User: The target is the divalent-cation tolerance protein CutA from Candidatus Methanomassiliicoccus intestinalis.

Target sequence: MNFSSALVTFPDKECAKSIAEEIVKKKLAACANLFSVESIYRWKGNINNENEIGAVFKIRSEDFEEFSECVRSLHPYEVPCIVSYEISNGTDDYLDWIRESTIRD

Starting nanobody, numbered sequentially along the chain: QVQLQESGGGLVQAGGSLRLSCTTSGFISDVAFLSWFRQAPGEEREFVGRILISVDSTRYADSVKGRFTISRDNAKNTFYLQMNSLKTEDTAVYYCAAIWYGSRRKYWGQGTQVTVSS

Backbone model:
């Protein structure tokens, strides 16, 4: 079983916390780690500099499609950042915890 | 450009109740996320509560939990903050803020003053 870190960015802290809570409740992620980011990006012909909130979710790699669909359904952005990075190594007990925390019936 | 406006503030005695309204030039049916904040003089803006519209999920700051309730009336195109059991420490300017679907911007109201007297 493979695991991934999924990165999502949000417009503010309360939006990020709200969506992260829903994702963890649904067991689509074991946890979410939230952090402040400064985002620089091009949008509709302009360079923007915005303060955003990033979140890293620990997920089963096989769940990425379902995870991303759920995030999309809740996320206010037209094109939200939803990407993942495979976890090549982790401590066995932590990886076991991700697996146990994402069991869905 | 979408605008928000709060109303319903005023002077109220401790233990009393007040309902704030947040109206908009846009449609509240298209709001993804609505929050209330407050700011007392000389202090930073403090989170009060929020609603995630798609799943009707609310969350409140510990200081107001059980006393404040967020609701909405789509027919009146209005969000509400019902404030019960008011305390003097609830005295602040109250702001609503919203994020519409398809927008990367958070839109703020101008604020309404709430003063709770002992």
């Amino acid at each position: 079983m493979n695991f991934s870190s999924a990165l999502v960015t949000f417009p503010d802290k309360e939006c990020a916390k709200s969506i992260a809570e829903e994702i963890v409740k649904k067991k689509l992620a074991a946890c979410a780690n939230l952090f402040s980011v400064e985002s620089i990006y091009r949008w509709k012909g302009n360079i923007n500099n915005e303060n955003e909130i990033g979140a890293v979710f620990k997920i089963r790699s096989e769940d990425f499609e379902e995870f991303s669909e759920c995030v999309r359904s809740l996320h206010p952005y037209e094109v939200p950042c939803i990407v993942s990075y495979e976890i090549s190594n982790g401590t066995d007990d932590y990886l076991d915890w991700i697996r146990e925390s994402t069991i869905r019936d | 450009q979408v605008q928000l406006q709060e109303s319903g503030g005023g002077l109220v005695q401790a233990g009393g109740s007040l309902r704030l309204s947040c109206t908009t030039s846009g449609f509240i049916s298209d709001v993804a996320f609505l929050s209330w904040f407050r700011q007392a003089p000389g202090e930073e803006r403090e989170f009060v509560g929020r609603i995630l519209i798609s799943v009707d999920s609310t969350r409140y700051a510990d200081s107001v939990k059980g006393r404040f309730t967020i609701s909405r009336d789509n027919a009146k195109n209005t969000f509400y903050l019902q404030m019960n059991s008011l305390k003097t420490e609830d005295t602040a300017v109250y702001y609503c803020a919203a994020i519409w679907y398809g927008s990367r911007r958070k839109y703020w109201g101008q604020g309404t003053q709430v003063t709770v007297s002992s």

Advisor: All structures and binding outcomes here are computed predictions, untested by experiment.

User: What does G102S/R104A do in the nanobody's CDR3? G102 shares a backbone hydrogen bond with target P76, while R104 contacts target Y41, W43, Y77 and E52.

Advisor: Predicted binding is weaker, so the starting design remains the baseline. The mutant cannot be placed reliably. Losing arginine's aromatic packing and E52 salt bridge may matter, though serine could contribute.

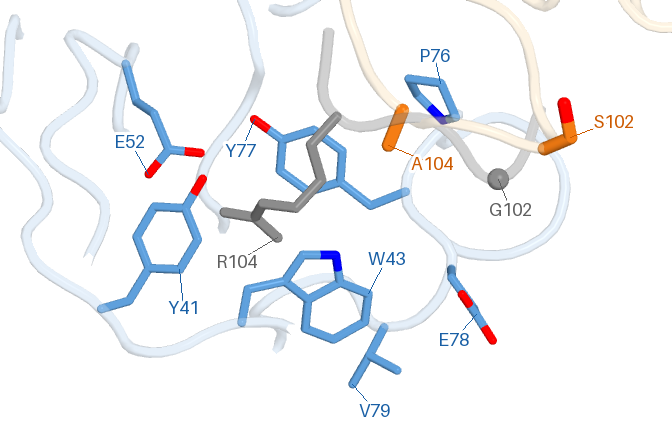
G102S/R104A overlaid on the baseline pose near target Y41, W43 and P76, with old side chains gray, new ones orange and target residues blue. Each close-up shows one of several predicted models, with close polar atoms joined by dashes; the text counts only contacts that most of the models share.

User: What about Y101R/K106Y in CDR3? Y101 rests against target P76, and K106 forms a salt bridge with target D12.

Advisor: Predicted binding is much stronger, making this the baseline. Y106 lies against target P11 and D12 and hydrogen-bonds to D12, while R101 only grazes target E78. The pose shifts, and G102's backbone bonds to E78. Tyrosine plausibly suits a patch needing both packing and a polar partner, but neither mutation is isolated.

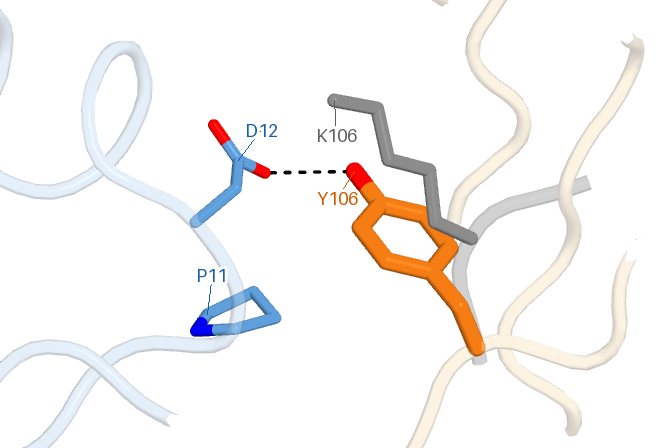
K106Y beside target P11 and D12.

User: And F33L/Y106K? F33 in CDR1 touches target P76, while Y106 covers target P11 and D12.

Advisor: This gives much weaker predicted binding. K106 regains the D12 salt bridge without tyrosine's packing, and L33 makes only glancing contacts. Charge pairing apparently cannot make up for the lost packing.

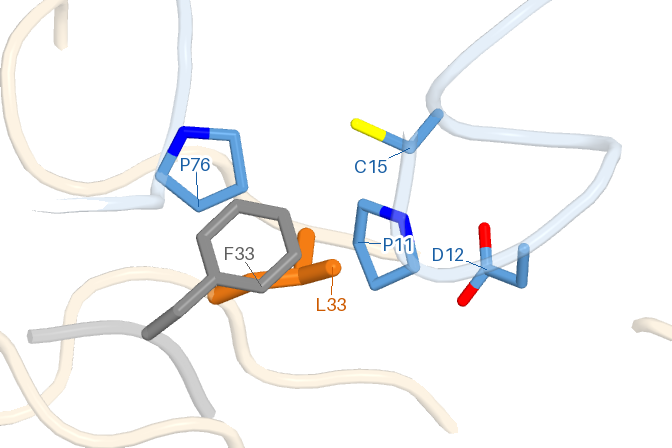
F33L near target P11, D12, C15 and P76.

User: How does G102F/R105K fare? In CDR3, G102's backbone bonds to target E78, and R105 packs and pairs charges with target E50.

Advisor: Binding is predicted to be weaker. F102 loses the backbone bond, and K105 touches E50 without a salt bridge. Either loss could be responsible; keeping a charge does not guarantee keeping its geometry.

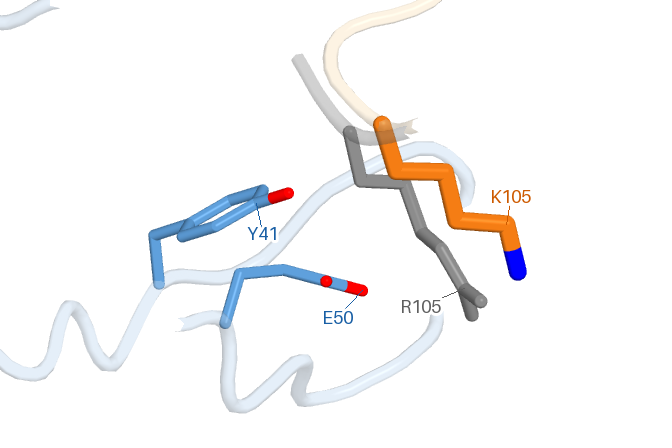
R105K beside target Y41 and E50.

User: What happens with R59S/R104S? R59 in CDR2 contacts target E14 and S18, while R104 lies against target Y41 and Y77.

Advisor: Predicted binding becomes far weaker, and no dependable pose emerges. Serine is probably too short to replace these arginine contacts, though the two effects cannot be separated.

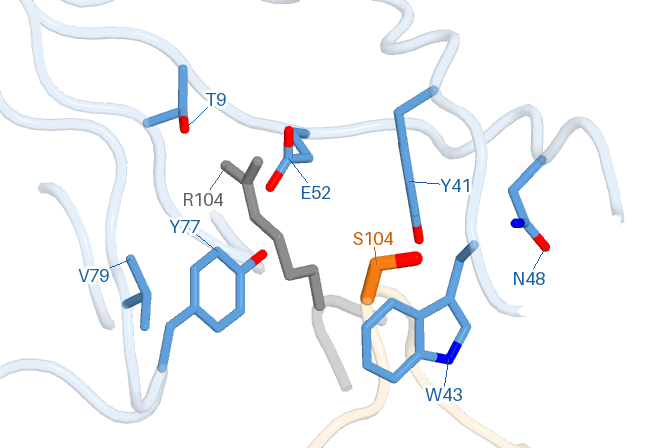
R104S overlaid on the baseline pose near target Y41, W43 and Y77.

User: What about S103E? This CDR3 serine just brushes target Y77.

Advisor: The mutant has stronger predicted binding and becomes the baseline. E103 forms a salt bridge with target K44. As the only mutation it earns the credit, probably because glutamate supplies both reach and complementary charge.

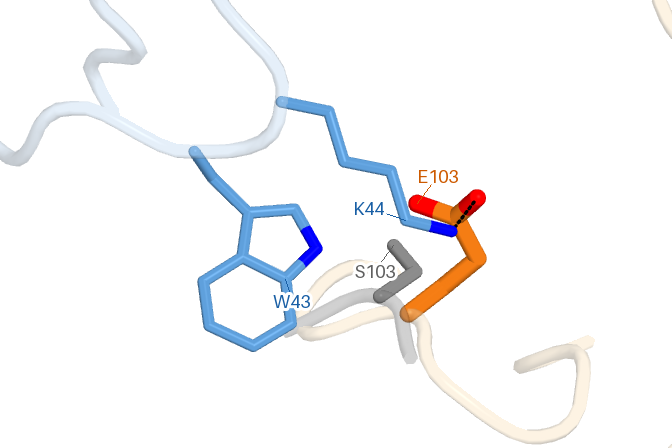
S103E beside target W43 and K44.

User: And V55Y/R105M? V55 in CDR2 has no consistent contact, while R105 pairs with target E50.

Advisor: Predicted binding is much weaker, with the nanobody's placement uncertain. Neutral methionine cannot keep the salt bridge, a plausible cause, although tyrosine's bulk might also interfere.

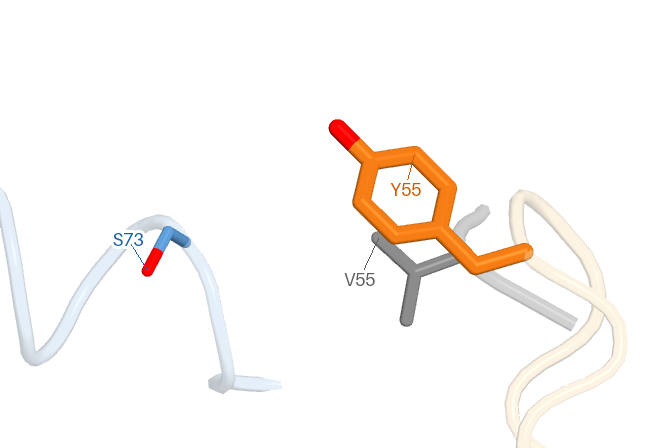
V55Y overlaid on the baseline pose near target S73.

User: What does I99L/R105G do? I99 in CDR3 nestles against target P11, P76 and Y77, and R105 meets target E50.

Advisor: It makes predicted binding far weaker and leaves no reliable pose. Glycine removes the side chain that pairs with E50, and leucine's different branching may fit the proline-lined patch poorly.

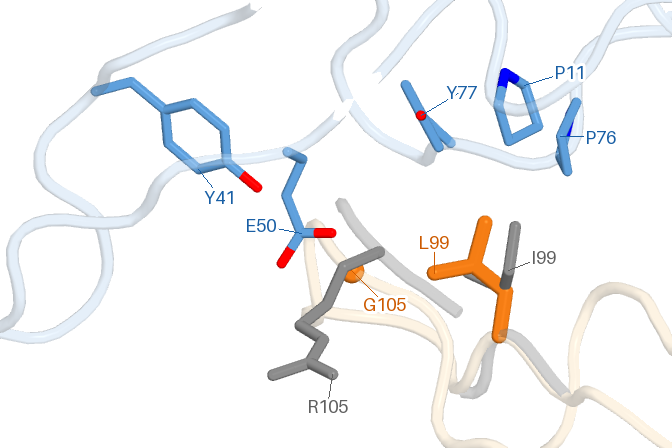
I99L/R105G overlaid on the baseline pose near target P11, E50, P76 and Y77.

User: How about F33L/R50H? F33 touches target C15 and P76, and R50 in CDR2 hydrogen-bonds to target S18.

Advisor: Predicted binding is about the same, so the baseline stays. L33 keeps both contacts, and H50 keeps the bond while touching target E14 and C15. Elsewhere, gains and losses may cancel: nanobody A32 reaches target P76, for example, while nanobody R59 loses its E14 salt bridge.

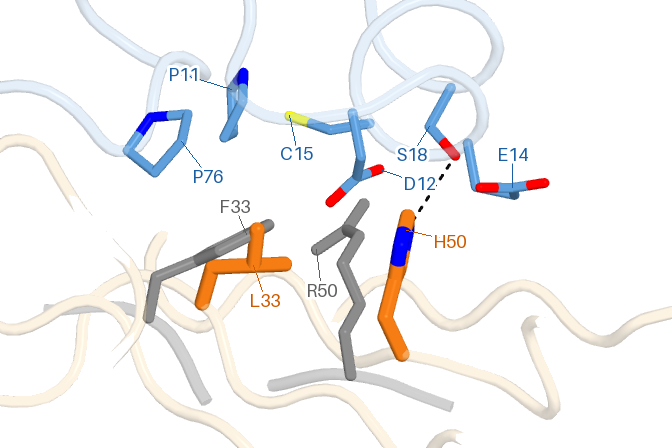
F33L/R50H near target E14, C15, S18 and P76.

User: What about I53L/S54K in CDR2? Neither original residue touches the target consistently.

Advisor: Predicted binding is stronger, and both mutations join the baseline. L53 still lacks a steady partner, but K54 lies against target S73 and hydrogen-bonds to the backbone of target R72 and H75. Lysine may suit exposed carbonyls at this helix end, although an indirect contribution from L53 remains possible.

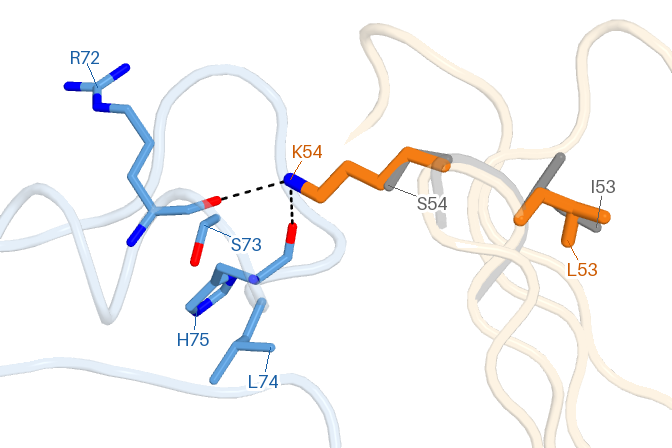
I53L/S54K near target R72, S73, L74 and H75.

User: And I99V/G102R? I99 contacts target P11, P76 and Y77, while G102's backbone bonds to target W43 and E78.

Advisor: Much weaker binding is predicted. V99 retains only Y77, and R102 keeps only the E78 bond. Valine seems too short to reach the prolines, and replacing glycine may constrain the loop.

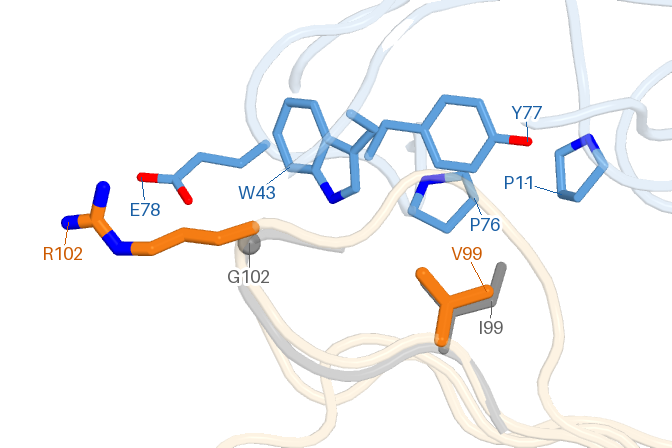
I99V/G102R near target P11, W43, P76, Y77 and E78.

User: How does R59Y/R101N fare? R59 touches target S18 and forms salt bridges with target E14 and E21; R101 skims target E78.

Advisor: Predicted binding comes out far weaker. Y59 keeps only S18, N101 still skims E78, and nanobody framework residue F37 loses target D12. The missing salt bridges are the likeliest cause, though R59Y is not isolated.

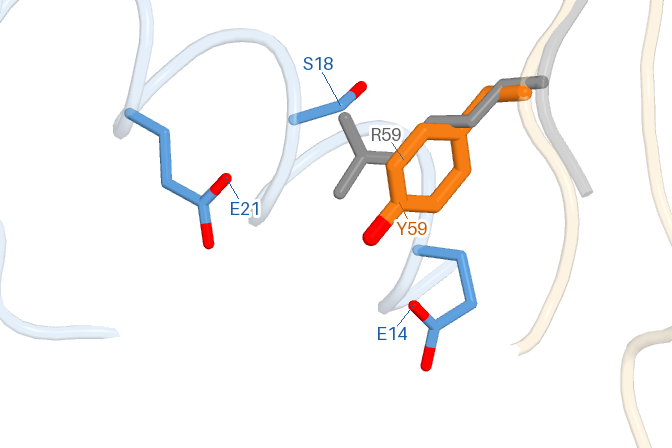
R59Y beside target E14, S18 and E21.

User: What happens with L53N/R104A? L53 has no regular partner, whereas R104 lies against target Y41, W43 and Y77 and hydrogen-bonds to target Y41 and V79.

Advisor: The prediction is much weaker binding, without a trustworthy pose. Alanine probably leaves that aromatic surface uncovered, though L53N may add to the damage.

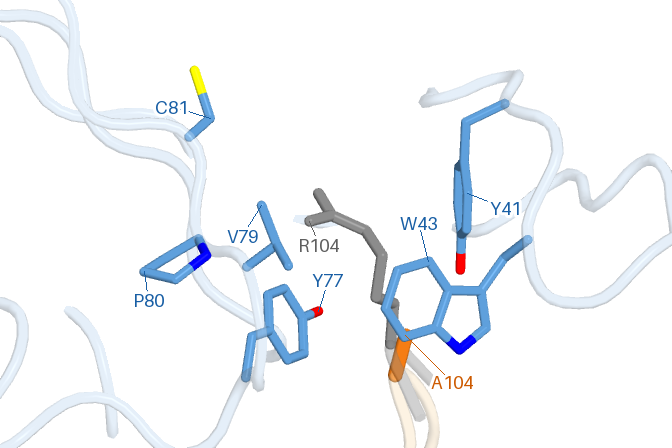
R104A near target Y41, W43, Y77 and V79.

User: What about L52M? L52 in CDR2 rests on target L74.

Advisor: Predicted binding is essentially unchanged, and the baseline keeps leucine. M52 finds no lasting contact, while nanobody R50 trades target S18 for a salt bridge with target D12. Such rearrangements may offset the lost packing.

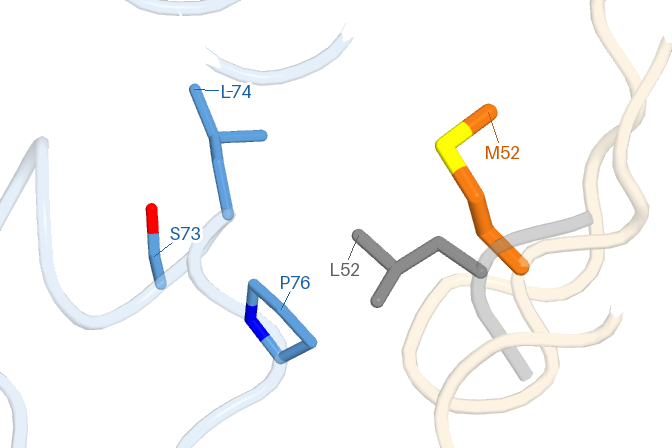
L52M near target S73, L74 and P76.

User: And F33L/L52G? F33 meets target C15 and P76, and L52 meets target L74.

Advisor: Here predicted binding is weaker. L33 retains only P76, and G52 loses L74. Both positions tolerate change in other mutants, so trimming them together may cost too much packing, or glycine may loosen CDR2.

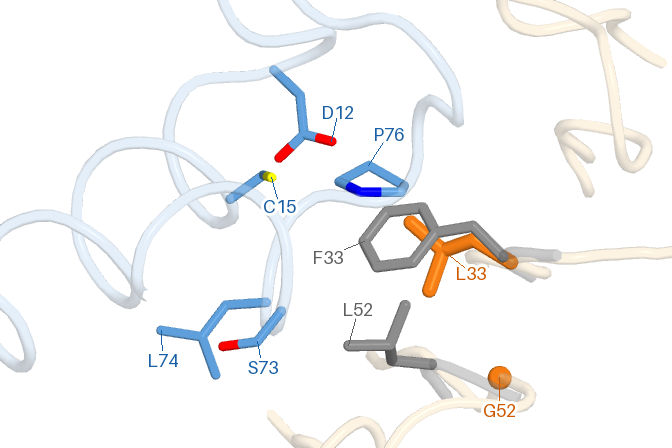
F33L/L52G near target C15, L74 and P76.

User: What does K54G/R104A do? K54 bonds to the backbone of target R72 and H75, while R104 covers target Y41, W43 and Y77.

Advisor: Binding is predicted to be far weaker, and the complex has no convincing arrangement. Removing both long side chains probably releases two separate anchors.

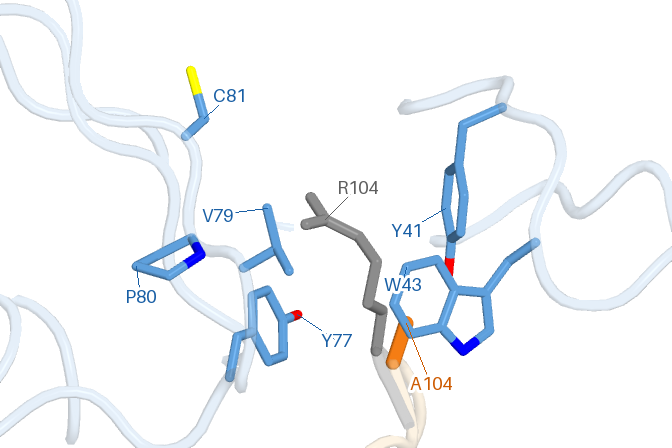
R104A beside target Y41, W43, Y77 and V79.

User: How about G102R/R104F? G102's backbone bonds to target W43 and E78, and R104 joins its aromatic contacts with a bond to target V79's backbone.

Advisor: Predicted binding is weaker. F104 preserves the aromatic packing and makes backbone bonds to target Y41 and Y77, but loses the V79 bond. R102 exchanges its backbone bonds for an E78 salt bridge. The new contacts apparently do not repay those lost.

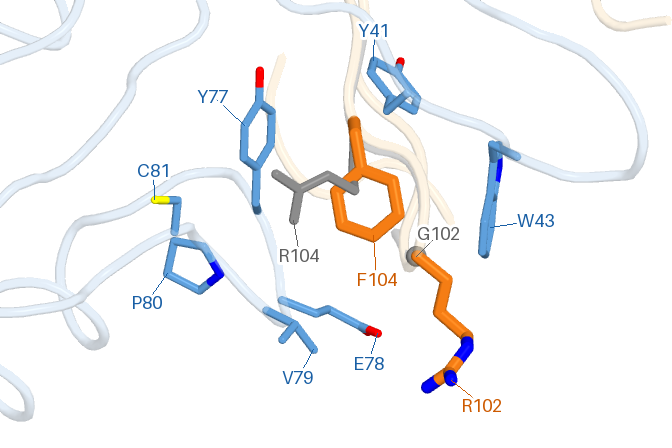
G102R/R104F near target Y41, W43, Y77, E78 and V79.

User: Which design is best overall?

Advisor: The one carrying I53L/S54K/Y101R/S103E/K106Y, whose predicted binding is much stronger than the start's, with a confidently modelled interface.

Its sequence: QVQLQESGGGLVQAGGSLRLSCTTSGFISDVAFLSWFRQAPGEEREFVGRILLKVDSTRYADSVKGRFTISRDNAKNTFYLQMNSLKTEDTAVYYCAAIWRGERRYYWGQGTQVTVSS

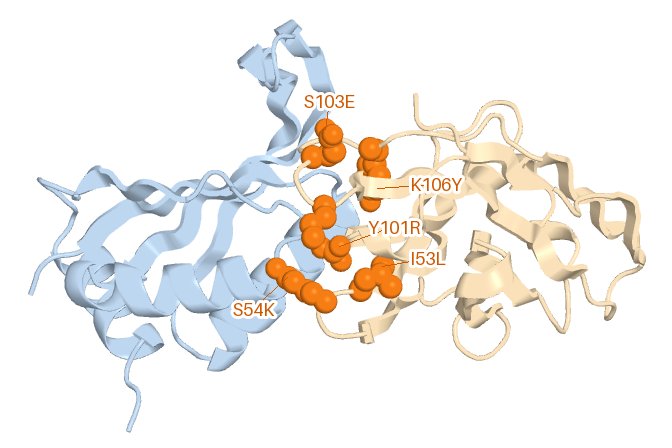
The whole final complex, with the target pale blue, the nanobody pale orange and side chains that differ from the start as orange spheres.

User: What does this target want from a binder?

Advisor: The predictions favor a CDR3 combining close packing with matched charges. Nanobody I99 fits target P11, P76 and Y77, and nanobody Y106 offers a ring and a hydrogen bond at target P11 and D12. Nanobody R104 spans target Y41, W43 and Y77 while bonding to the backbone. An acid at 103 suits target K44, and arginine at 105 suits target E50.

In CDR2, they favor lysine at 54 for the target's helix end and arginine at 59 for target E14 and E21. Nanobody positions 33, 50 and 52 tolerate some conservative changes.

They disfavor shortening R104, replacing G102, reshaping I99 or removing the charge at 59 or 105. Most of these preferences are inferred from paired mutations, and only S103E shows a predicted gain on its own.